# Editing a nanobody against NrdI

The target was NrdI, the class Ib ribonucleoside-diphosphate reductase assembly flavoprotein from Bacillota.

Target sequence: MIKRRDENMLVVFYSETGNVATFVEKTGLETFEVVTGDETIDQPFVVVTPTTGDGEAPYELTLFLDEHKDYIRGVAASGDLAWGDSYGAAARVIAEEYDVPVIHVFELEGTDEDVTTFVDAVKAL

Starting nanobody, numbered sequentially along the chain: EVQLLESGGGLVQPGGSLRLSCAASGRTDSIRTMGWFRQAPGKGREFVATIYWKAGISYYGDSVKGRFTISRDNSKNTAYLQMNSLRAEDTAVYYCAADDRLLSGGRPPGDWDYWGQGTQVTVSS

All structures and changes in binding described here were predicted by a computational model, and none was measured.

Step 1. When K54R was introduced into CDR2 of the starting design, predicted binding held steady. The lysine had rested against target E96 and hydrogen-bonded to its backbone. Arginine kept those contacts, extended them to target E97, and formed salt bridges with target E96 and D99. A positive side chain makes sense beside three acidic residues, but the extra contacts brought no clear benefit, and K54 stayed.

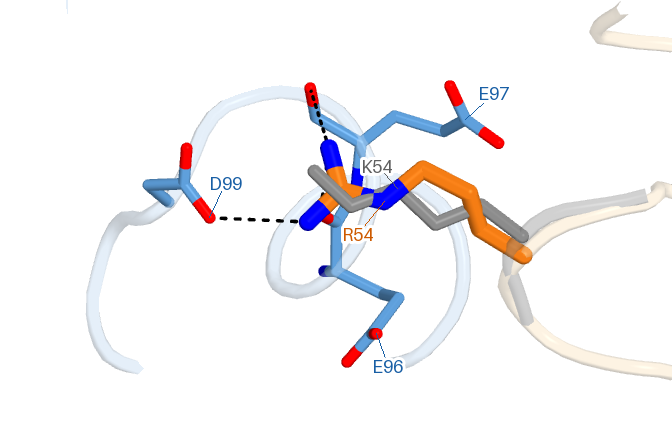
K54R beside target E96, E97 and D99, with the old side chain in gray, the new one in orange and the target's residues in blue. These views use one predicted model apiece and draw its polar contacts as dashes; the text follows the consensus of the predictions, so the two can differ.

Step 2. According to the prediction, the G105S variant, edited in CDR3, bound better than the starting design. Glycine could offer target E56 only a backbone hydrogen bond. Serine preserved it and added a second from its side chain. A small hydroxyl is a natural partner for a glutamate, and the extra bond probably explained the gain. S105 was carried forward.

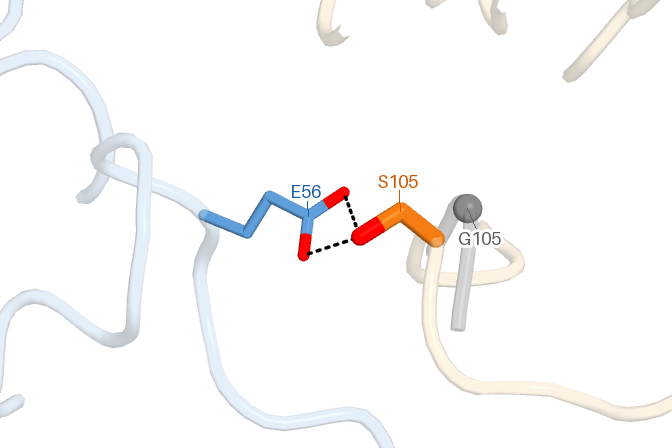
G105S with target E56.

Step 3. K54G seemed to diminish predicted affinity sharply. In the best design so far, the lysine lay across target E96 and E97 and bonded to the backbone of E96. With glycine there, the model could no longer place the nanobody with confidence, so there were no new contacts to read. Losing both the reach and the charge of the lysine was the likely cause, and the edit was discarded.

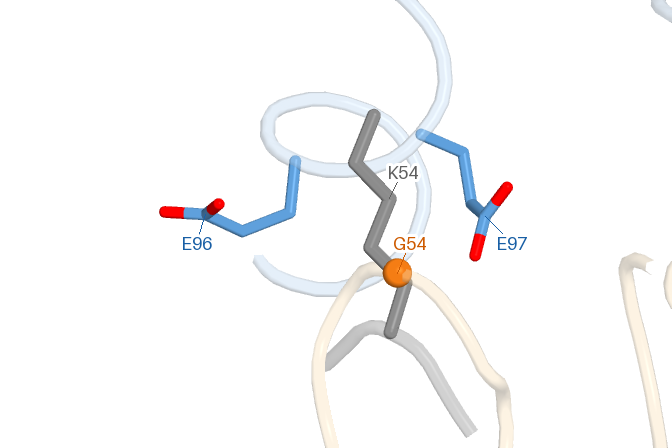
K54G with target E96 and E97.

Step 4. For S104N, in CDR3, predicted affinity came out improved. The serine had only grazed target E56, A57 and Y59. Asparagine settled against E56 and hydrogen-bonded to the backbone of A57, suggesting that its slightly longer amide bridged a gap the hydroxyl could not. Elsewhere, binder I57 came into contact with target R92, and binder L102 with target Y98. N104 joined S105 in the best design so far.

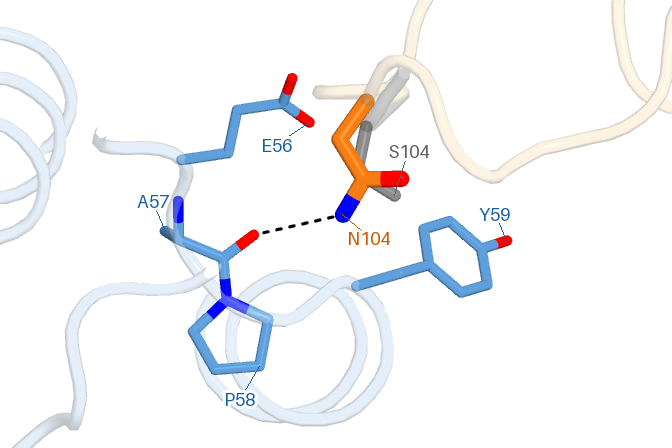
S104N with target E56, A57, P58 and Y59.

Step 5. When R32K was made in CDR1, predicted binding improved. The arginine had formed salt bridges with target D66 and E97 and a hydrogen bond to target Y98, but it also sat near the positive charge of target K69. Lysine gave up the hydrogen bond, kept both salt bridges and no longer came close to K69, which may have eased some repulsion. Binder K54 also gained a hydrogen bond to the backbone of target E97, while binder L102 traded its contact with target Y98 for one with V93. K32 was kept.

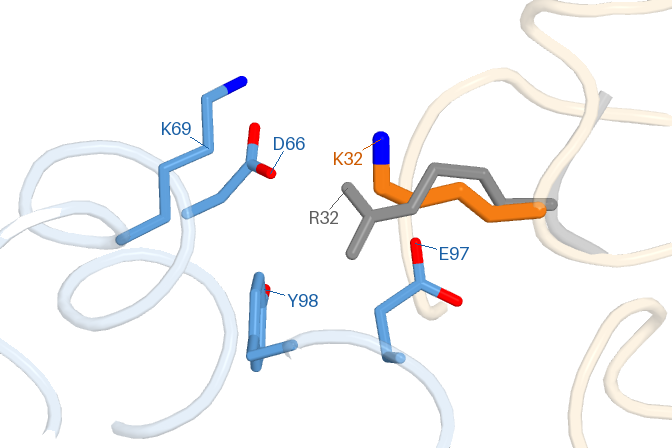
R32K with target D66, K69, E97 and Y98.

Step 6. The model had the L102D variant binding far worse than the best design so far. This CDR3 leucine had nestled against target T62, V93 and E97, with its backbone hydrogen-bonded to T62. The aspartate variant had no reliable docked position. Presumably a short, charged side chain was a poor substitute for a hydrophobic one here, particularly next to the negative charge of E97. L102 remained.

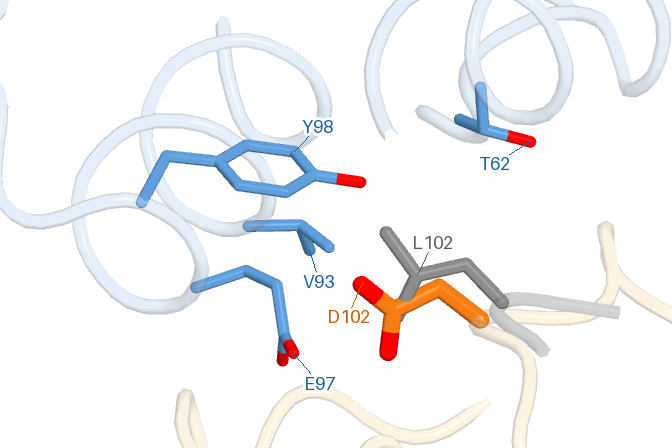
L102D, laid onto the earlier design's pose, with target T62, V93, E97 and Y98.

Step 7. N104K appeared to weaken predicted affinity greatly. Lysine still leaned on target E56, but the asparagine's hydrogen bond to the backbone of target A57 was gone. A positive charge might have looked attractive beside a glutamate, yet no salt bridge formed. The position seemed to depend more on a well-placed short polar group, and N104 was retained.

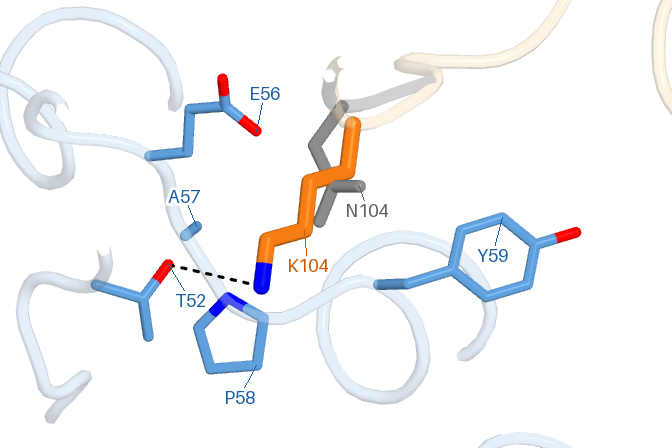
N104K with target T52, E56, A57, P58 and Y59.

Step 8. With L103S, in CDR3, predicted affinity was badly compromised. The leucine had lain against target Y59, whereas serine made no consistent contact with the target. New contacts from binder I57 to target A89 and from binder L102 to target Y98 did not compensate. Lost hydrophobic packing may have contributed, though a single substitution could not establish that. The edit was dropped.

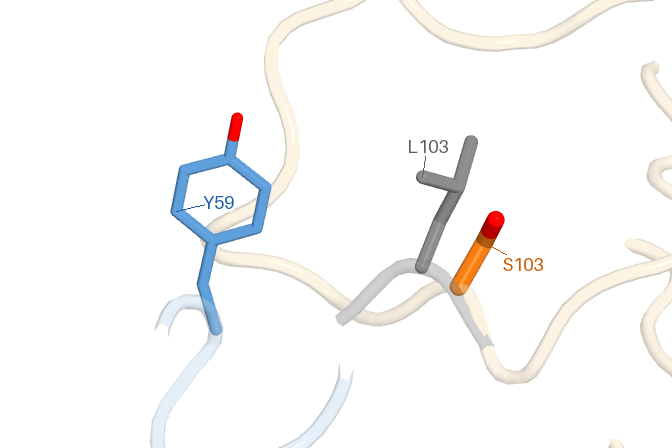
L103S with target Y59.

Step 9. When N104W went into the best design so far, predicted binding fell steeply. Tryptophan kept the contact with target E56 but lacked the hydrogen bond to target A57. Its neighbors suffered too: binder R101 lost its hydrogen bond to target Y59, and binder L102 lost both its packing and its backbone bond with target T62. The large ring probably pushed this stretch of CDR3 out of place. N104 stayed.

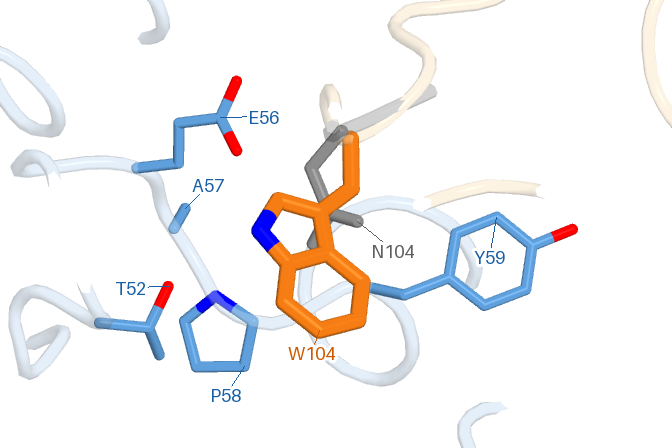
N104W with target T52, E56, A57, P58 and Y59.

Step 10. By the prediction, the L103G variant bound about as well as the best design so far. The leucine's contact with target Y59 disappeared, but the glycine backbone hydrogen-bonded to target T62, a bond that binder L102 now lost. Binder N104 moved against target Y59, binder R101 exchanged its hydrogen bond to that tyrosine for contact with target D66, and binder I57 reached target A89. Lost leucine packing alone therefore could not explain the serine result. Glycine's flexibility may have let the loop resettle in a way serine could not. With no clear gain, L103 was left in place.

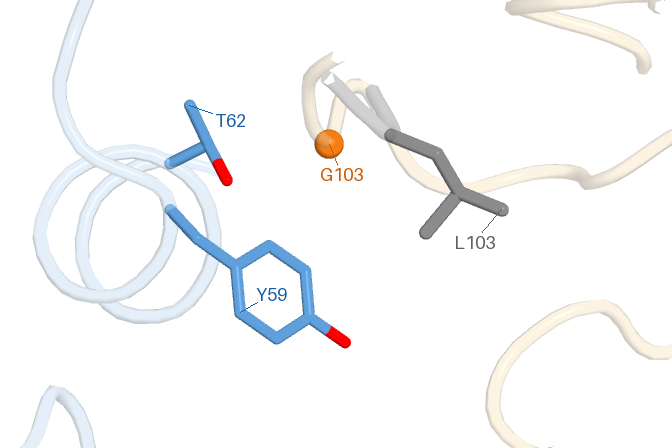
L103G with target Y59 and T62.

Step 11. S105G, a return to the starting residue, seemed to cut predicted affinity severely. The backbone hydrogen bond to target E56 survived, and the side-chain bond was lost. This mirrored step 2 and supported the idea that the hydroxyl mattered, although one bond did not obviously account for so large a drop. S105 was retained.

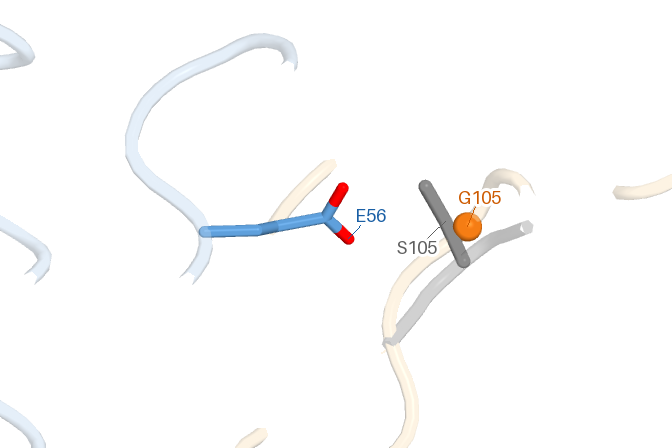
S105G with target E56.

Step 12. For Y59F, in the binder's CDR2, predicted affinity was enhanced. The tyrosine had covered target D54, G55 and E56 and hydrogen-bonded to the backbone of G55. Phenylalanine kept all the packing without that bond, and binder K54 gained a salt bridge with target D99. The ring thus appeared to be the useful part. Removing the hydroxyl may have allowed a slight repositioning, though the local contacts did not explain the gain. F59 was carried forward.

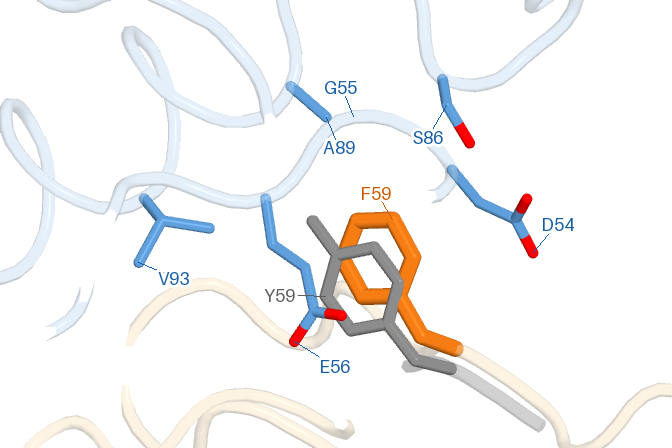
Binder Y59F with target D54, G55, E56, S86, A89 and V93.

Step 13. When K54Q was introduced, predicted binding declined drastically. The lysine by now packed against target E96 and E97, bonded to the backbone of E97 and paired with target D99. Glutamine can donate hydrogen bonds but is shorter and neutral, and the model found no dependable placement for the variant. Polarity alone was apparently insufficient, so K54 stayed.

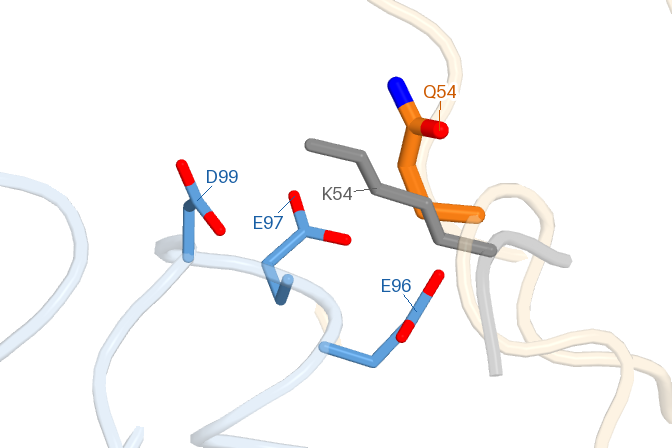
K54Q with target E96, E97 and D99.

Step 14. According to the model, the K54Y variant bound much worse than the best design so far. Tyrosine offered bulk and a hydroxyl, but could not replace the lysine's salt bridge to target D99, and the binding mode again became uncertain. Size did not seem to substitute for charge, and the edit was set aside.

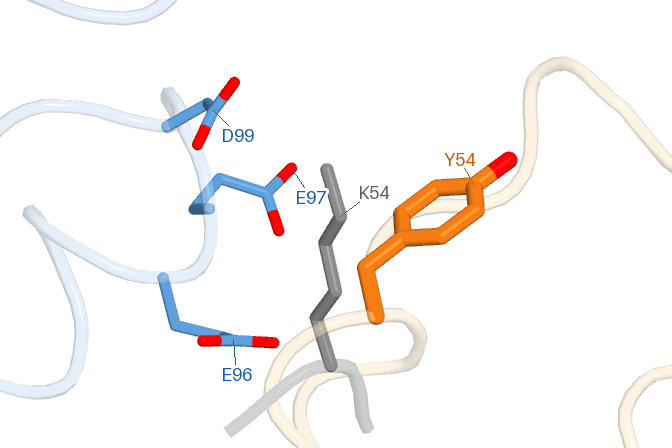
K54Y with target E96, E97 and D99.

Step 15. K54E seemed to reduce predicted affinity heavily. No trustworthy complex emerged, but in the lysine's place a glutamate would have faced target E96, E97 and D99 with a like charge. Of all the replacements here, only arginine had been tolerated, which pointed to a need for a long, positive side chain. K54 was kept.

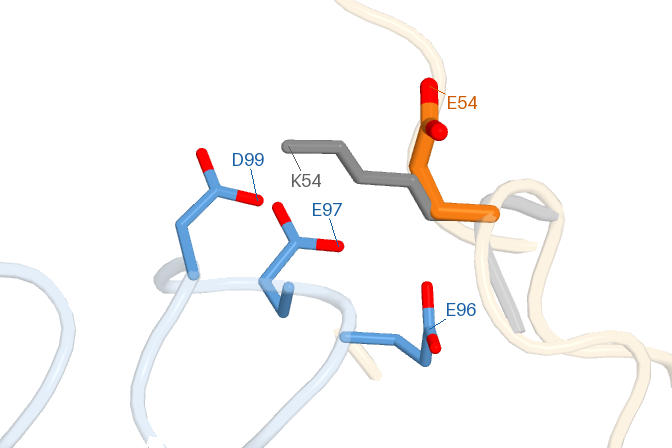
K54E, laid onto the earlier design's pose, with target E96, E97 and D99.

The best design overall came from step 12 and carried R32K, Y59F, S104N and G105S. It was predicted to bind far better than the start, with a confidently modelled interface.

Final sequence: EVQLLESGGGLVQPGGSLRLSCAASGRTDSIKTMGWFRQAPGKGREFVATIYWKAGISFYGDSVKGRFTISRDNSKNTAYLQMNSLRAEDTAVYYCAADDRLLNSGRPPGDWDYWGQGTQVTVSS

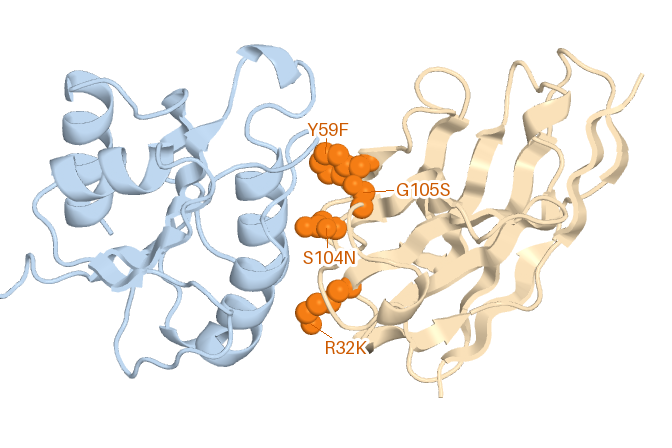
The whole final complex, with the target in pale blue, the binder in pale orange and the side chains that differ from the start as orange spheres.

Against this target, the predictions favored positive side chains facing two acidic patches: lysine or arginine at binder 54 for target E96, E97 and D99, and lysine over arginine at binder 32 for target D66 and E97. They favored leucine at binder 102, against target T62 and V93, and phenylalanine at binder 59, over the target's D54 to E56 loop. Beside target E56 and A57, they preferred small hydrogen-bonding residues, asparagine at binder 104 and serine at 105. Binder 103 accepted leucine or glycine, but not serine. In the binder, the predictions argued against neutral or acidic residues at 54, aspartate at 102, long or bulky side chains at 104, and removing the hydroxyl at 105.